# Shaping a minibinder against a (2Fe-2S)-binding protein

The target is a (2Fe-2S)-binding protein from Schleiferiaceae: MPILEFKGKTLVITTDKPLRNQLIEAGLSPHNGQSQWLNCKGLGTCGTCCIRIDSALCSEPTPLEKWRLNFPPFKNGLKKGLRLACQTHLLDDGKAEKGRGFWGEEFD

The starting design is a 90-residue minibinder: PNIFELFKKRMKEFPGFDDDTLDEVVDNFKKFLKLNNLDPDDPEVKRMMVYFFVNGAIALMEEKGKKFTEEQMKALKKMKDELEEEMEQQ

Here is the predicted structure of the unmutated complex.
Amino acid sequence: MPILEFKGKTLVITTDKPLRNQLIEAGLSPHNGQSQWLNCKGLGTCGTCCIRIDSALCSEPTPLEKWRLNFPPFKNGLKKGLRLACQTHLLDDGKAEKGRGFWGEEFD
Amino acid sequence: PNIFELFKKRMKEFPGFDDDTLDEVVDNFKKFLKLNNLDPDDPEVKRMMVYFFVNGAIALMEEKGKKFTEEQMKALKKMKDELEEEMEQQ
Repeated sequence: MPILEFKGKTLVITTDKPLRNQLIEAGLSPHNGQSQWLNCKGLGTCGTCCIRIDSALCSEPTPLEKWRLNFPPFKNGLKKGLRLACQTHLLDDGKAEKGRGFWGEEFD
Repeated sequence: PNIFELFKKRMKEFPGFDDDTLDEVVDNFKKFLKLNNLDPDDPEVKRMMVYFFVNGAIALMEEKGKKFTEEQMKALKKMKDELEEEMEQQ
């Protein structure tokens, strides 16, 4: 079971479930601020579960993920190292980062 | 009325959204449904649609320079919840 570093914590991730719900259950929600209560509950259409993570450590992007990461506020999000936590399975040890903003779209 | 017209009707009641934004959100989602052979009458697709419509409209308005306050976001949440209920009664 892979080990994920996120928001300064480490946790054990099961590979057979998407990241989003596992992060929420561990108290490390991938949703920023008001998107914690205004999100799509893992349906993949809102983009607010967005994280930056090496895609080589993850499952293949879903068609829904590819579409949503190419709609505002994102432009070619997959090429920028972004994934939707609700659409993504972690397959290897890794580190993820959460950007600023309602979706987590802003990085230094 | 179909779900897309219901969405546009309800969103026009909320100040700050223009018709071009609402049309763009609807058109983008219709294209996504067609490319993936998804049925707009499927209850799960309807839920995806409501969440995308509200979130996508916010994103497009913010791209145009609109900044939504916390109070406006709470009002949008209430409108989204009402839209979900209205769709269930279609």

The binder's helix 2 lies against target L64, W67 and F71. Helix 3 crosses the target loop holding C40, L43, T45 and C46 and reaches P72 and W103, while helix 4 meets target Q34, W37 and L38. Every structure here is predicted, and every binding outcome is computed from those structures rather than measured. Each variant is built on, and compared with, the template, meaning the best design so far.

## Helix 3 and the target's loops

For R47L with L60A, predicted binding is far lower. Binder R47 rests on target L43, and L60 on target F71 and P72. The variant cannot be placed reliably, so its contacts are unknown. Alanine would cover less of those rings, but either mutation could be responsible.

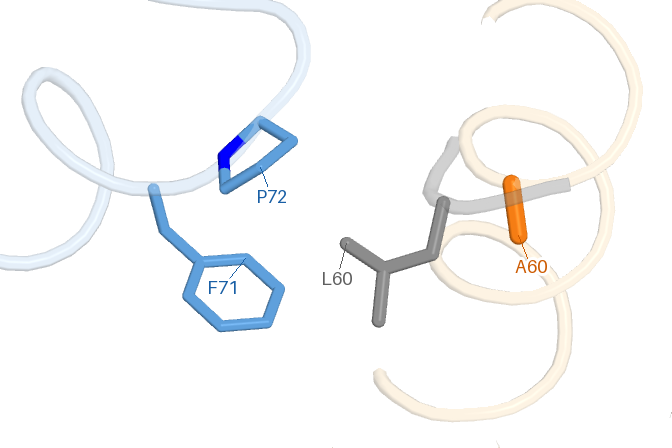
L60A beside target F71 and P72, with the old side chain gray, the new one orange and target residues blue. These views use one predicted model apiece and draw its polar contacts as dashes; the text counts only contacts that most of the models share.

Y51S may render the binder more potent than the template. The tyrosine lies against target N39, C40 and L43; serine keeps C40 and hydrogen-bonds to target T45. Binder K80 also leaves target L38. A small polar group plausibly fits this loop better than a bulky ring. Y51S joins the template.

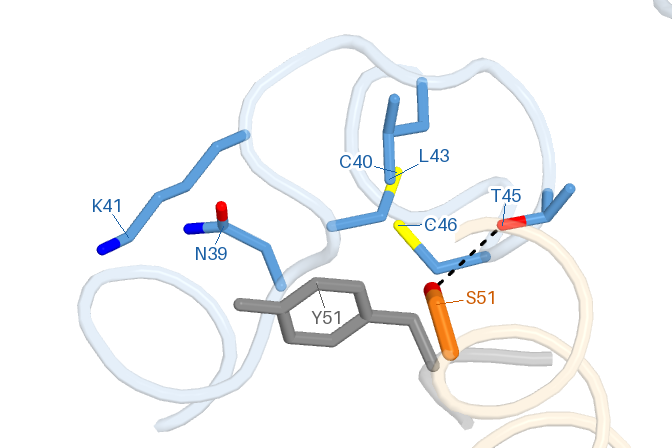
Y51S among target N39, C40, K41, L43, T45 and C46.

F32L with N55I leaves a stronger predicted binder. Leucine keeps the phenylalanine's partners, target L64 and W67. Isoleucine gives up the asparagine's hydrogen bonds to target C46, R68 and W103, but packs between L38, N39, C46 and W103. The S51 hydrogen bond also disappears. Hydrophobic packing may be worth more here than polar bonds, though the two mutations cannot be separated. Both are carried forward.

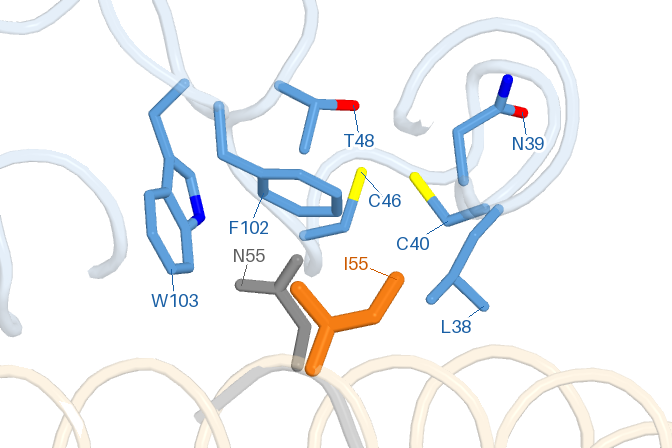
N55I among target L38, N39, C40, C46, T48, F102 and W103.

## The surface around target T45 and F71

The G56A, M73L variant is predicted to bind much worse. Binder G56 only grazes target F71, whereas alanine presses against it. Leucine at 73 keeps target Q34 and L38 but loses F102. The backbone hydrogen bonds from binder N28 to target W67 and binder M48 to target T45 vanish too, suggesting that the binder sits differently.

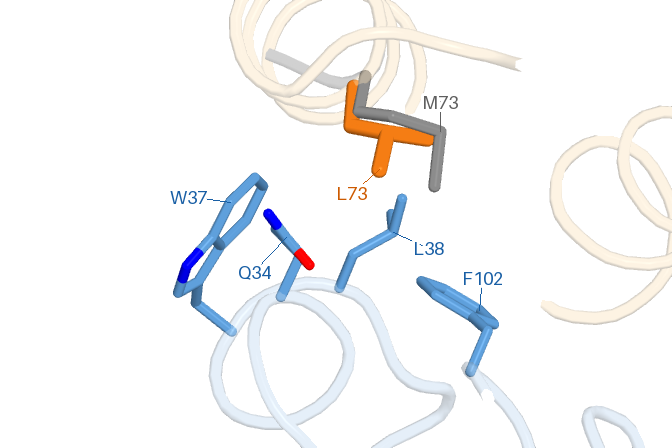
M73L beside target Q34, W37, L38 and F102.

Carrying G56L and L60K, the binder is expected to bind far worse than the template. No dependable complex emerges. Leucine may crowd the spot where glycine approaches target F71, and lysine would bring a charge to the nonpolar F71 and P72, but both explanations are inferences.

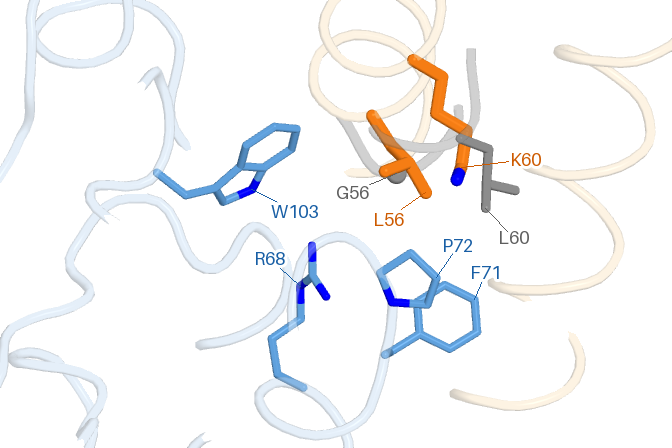
L60K and G56L near target R68, F71, P72 and W103.

With E44L, M48F and F52H, affinity probably sinks below the template's. Position 44 loses target L43. Phenylalanine at 48 retains target L43, T45 and L64, but not the backbone hydrogen bond to T45. Histidine at 52 hydrogen-bonds to the T45 backbone and keeps target W67 and F71, while losing its packing against T45 and R68. The new polar contact apparently does not repay these losses.

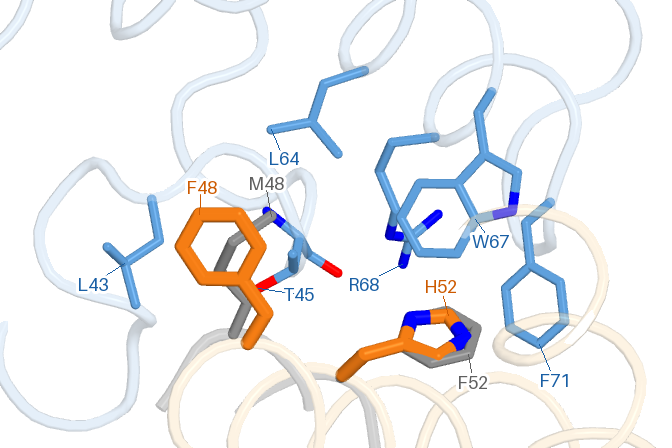
F52H and M48F among target L43, T45, L64, W67, R68 and F71.

For E24Y, computed binding is steady. The glutamate has no lasting partner, while tyrosine reaches target F71. This added aromatic contact brings no clear benefit, perhaps because it lies at the rim, and the template stays as it is.

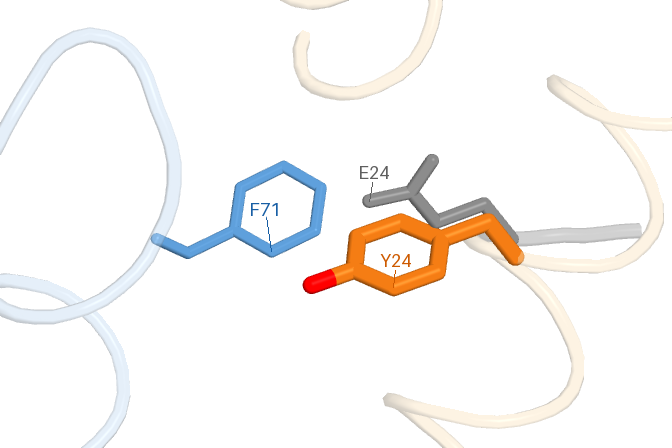
E24Y beside target F71.

G56V, L60Y and K80M together may make the binder far less potent. Valine only brushes target T45, R68 and F71, and tyrosine keeps the leucine's partners, F71 and P72. Methionine at 80 trades a hydrogen bond to the target N39 backbone for contact with L38. Again the backbone bonds to target W67 and T45 go, and binder F52 loses target R68. Extra bulk may be displacing helix 3.

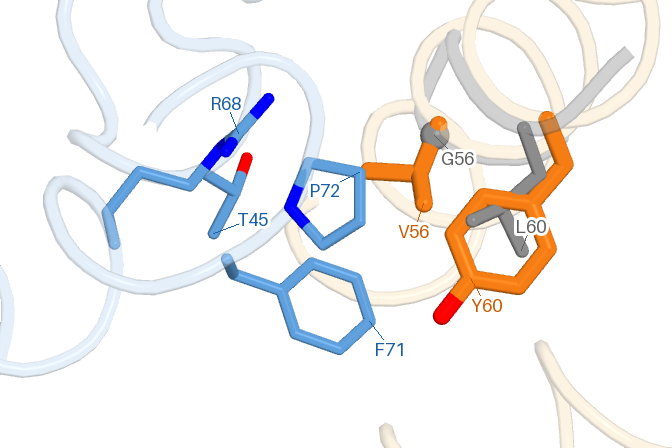
L60Y and G56V near target T45, R68, F71 and P72.

## Target W103 and the binder's position 48

I58M leaves an equally good binder by prediction. Isoleucine skims target L38 and W103, whereas the longer methionine settles against both and F102. The contacts do not explain why this brings no gain, and I58 stays.

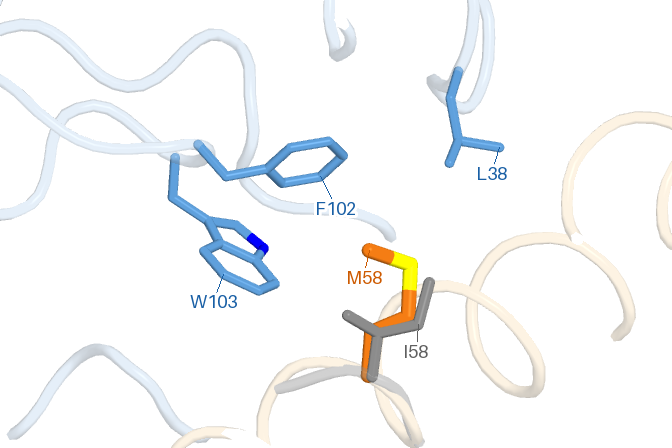
I58M beside target L38, F102 and W103.

The M48F, E62L, E70S variant binds much worse in the model. Leucine at 62 still meets target W103, and position 70 remains marginal to target Q34. Phenylalanine at 48 loses target L64 and the backbone bond to T45, while binder N28, E44 and F52 also lose contacts. The rigid ring is a plausible cause, although it is not tested alone.

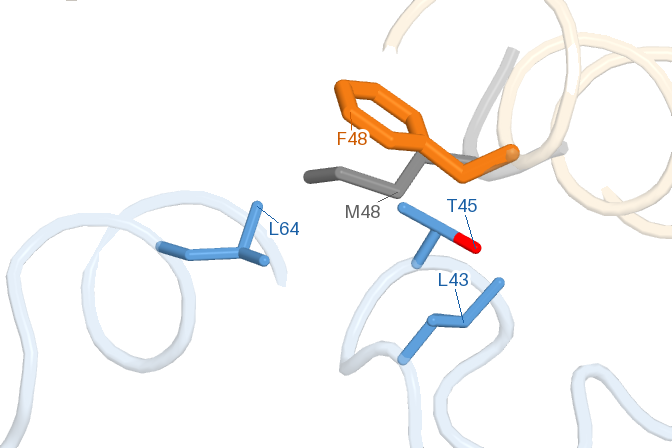
M48F beside target L43, T45 and L64.

## Helix 2 and the target's W67 helix

Carrying N28S, L35M and N36L, the binder is predicted to outperform the template. Serine preserves the backbone hydrogen bond to target W67 and the contact with F71. Methionine reaches target P63 and W67, where L35 had no stable partner. Leucine at 36 turns a glancing contact with P63 into packing on P63 and L64. The extended hydrophobic face probably explains the gain, and all three mutations enter the template.

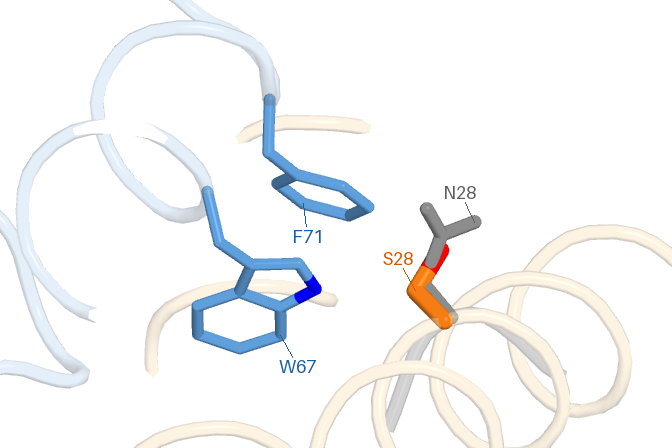
N28S beside target W67 and F71.

With E24Y and M87L, affinity probably stays level. Tyrosine again lies on target F71, which the glutamate now just grazes, and neither residue at 87 engages the target. Neither mutation is kept.

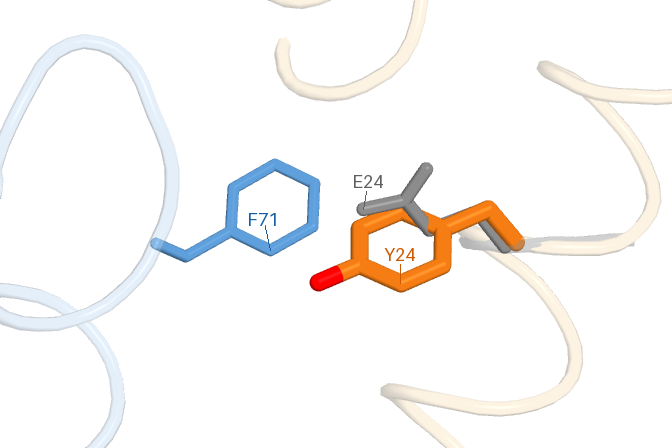
E24Y next to target F71.

For L32F, M48L and E63W, predicted binding is far lower. Phenylalanine at 32 keeps target L64 and W67, and tryptophan at 63 adds target P73 to P72. However, leucine at 48 loses target L64 and the T45 backbone bond, while binder M35 loses target P63 and W67, and L36 loses L64. The larger ring at 32 or the shorter reach at 48 could be unseating helix 2.

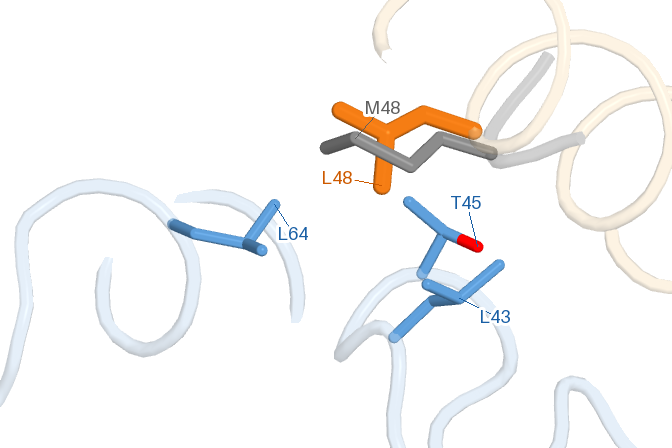
M48L beside target L43, T45 and L64.

## The rim of the interface

V25A with E62R may leave potency unchanged. Alanine gives up a faint contact with target F71, and arginine lies along target W103, which the glutamate only brushes. Binder M35 loses target W67. These changes may be minor or may cancel, and the template is retained.

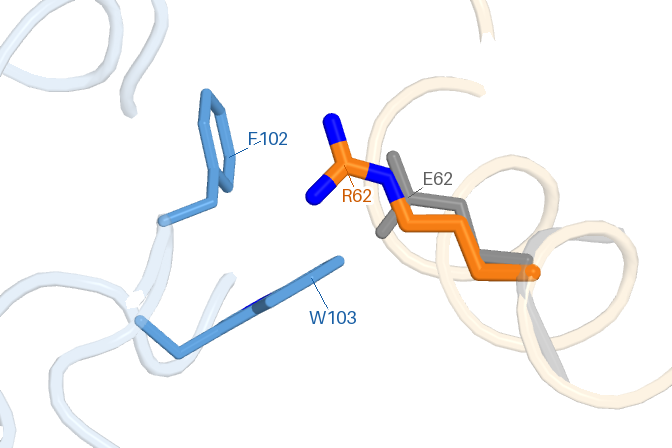
E62R near target F102 and W103.

E24F with K74L gives a binder predicted to be just as good. Phenylalanine reaches target F71 as tyrosine does, and leucine takes over the lysine's contact with target W37. That contact seems to need only a hydrocarbon chain, which both provide. Neither mutation is adopted.

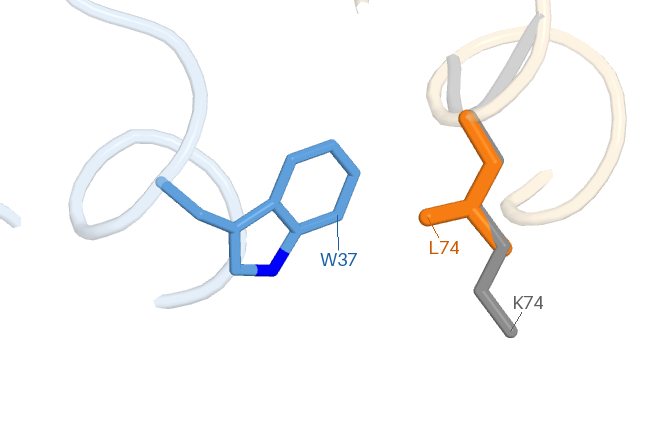
K74L beside target W37.

The E24Y, I58M, K66R variant is expected to bind about as well as the template, which stands. Tyrosine again meets target F71, and methionine meets L38, F102 and W103, while loop position 66 stays clear of the target. Even combined, the added contacts make no evident difference.

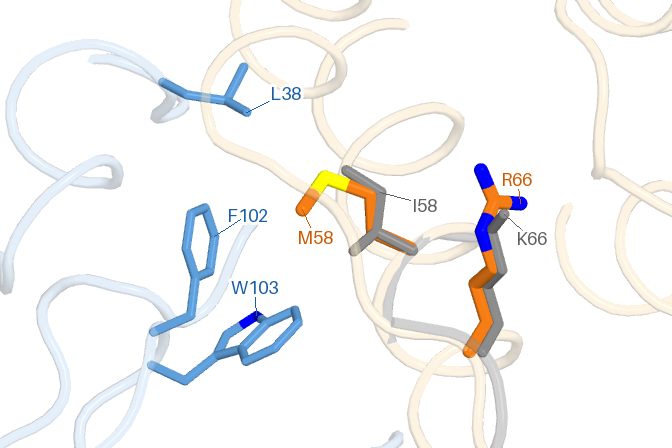
I58M and K66R, with target L38, F102 and W103.

Carrying D39N, I58M and L60V, the binder is modelled to bind like the template. Binder position 39 has no stable partner either way, methionine repeats its earlier contacts, and valine keeps the leucine's hold on target F71 and P72. A smaller branched side chain appears sufficient at 60, but the template is unchanged.

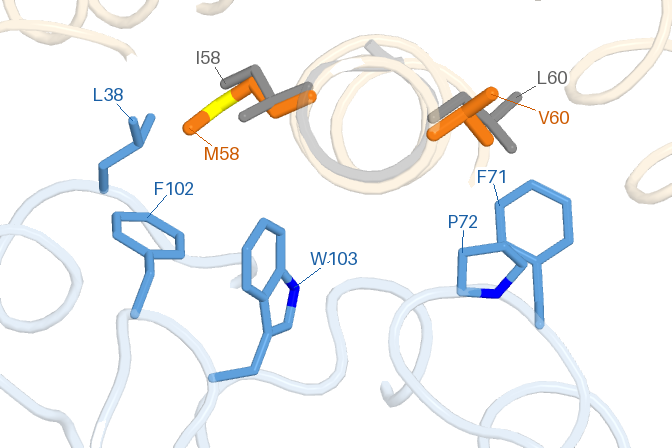
I58M and L60V with target L38, F71, P72, F102 and W103.

With E24Y, L60V and E88L, affinity probably matches the template's. Valine again covers target F71 and P72, tyrosine adds its contact with F71, and position 88 remains out of contact. None is carried forward.

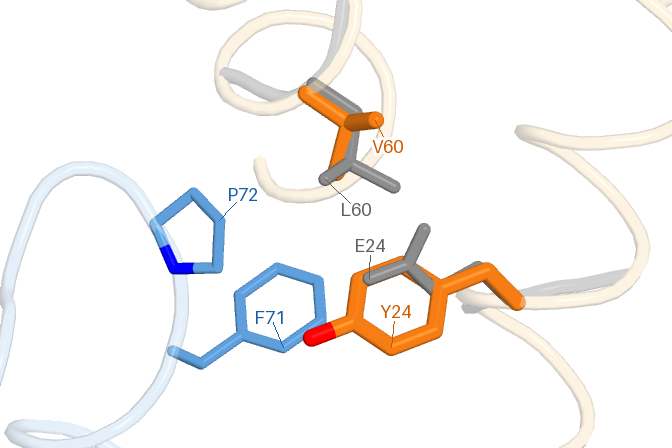
L60V and E24Y beside target F71 and P72.

For E62I with E70L, computed binding holds steady. Both glutamates make only glancing contacts; isoleucine now rests on target W103, and leucine on target Q34 and W37. Binder K74 loses W37, so the leucine may partly be replacing an existing contact. The template stays.

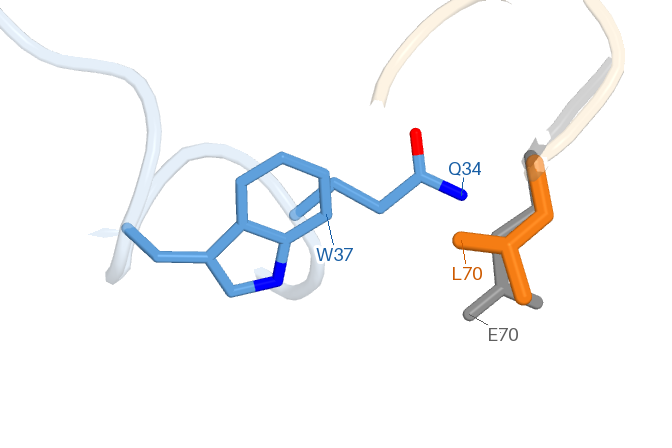
E70L beside target Q34 and W37.

## The interface as a whole

The best design carries N28S, F32L, L35M, N36L, Y51S and N55I. It is predicted to bind far better than the start, with a confidently modelled interface.

Its sequence is: PNIFELFKKRMKEFPGFDDDTLDEVVDSFKKLLKMLNLDPDDPEVKRMMVSFFVIGAIALMEEKGKKFTEEQMKALKKMKDELEEEMEQQ

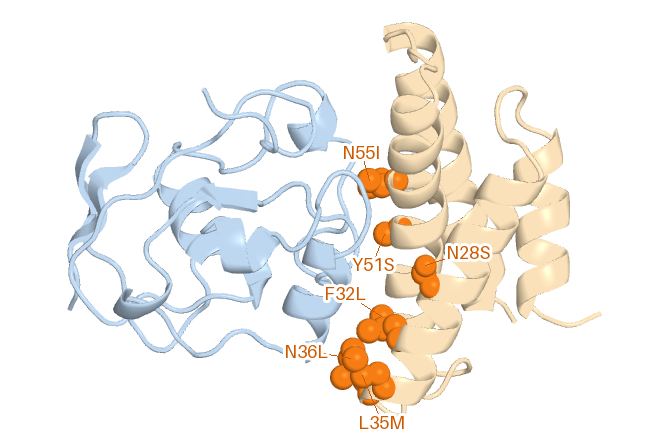
The final complex, with the target pale blue, the binder pale orange and side chains that differ from the start as orange spheres.

The predictions favor a continuous hydrophobic face on helix 2, with binder F29, L32, M35 and L36 covering target P63, L64 and W67, and the backbone bond from position 28 to W67 intact. On helix 3, they favor flexible methionine at 48, phenylalanine at 52, a small residue at 51 against target C40, and isoleucine at 55 between target L38 and W103. Binder A59 and either leucine or valine at 60 cover the patch around target P72. On helix 4, binder M73, K74 and K77 cover target Q34, W37, L38 and F102, and K80 hydrogen-bonds to the N39 backbone.

The predictions argue against replacing binder G56 or M48, and against alanine, lysine or tyrosine at 60, although each of these changes comes with other mutations. Extra packing from binder positions 24, 58, 62 and 70 offers little predicted gain. Above all, they disfavor changes that disturb the backbone hydrogen bonds to target T45 and W67.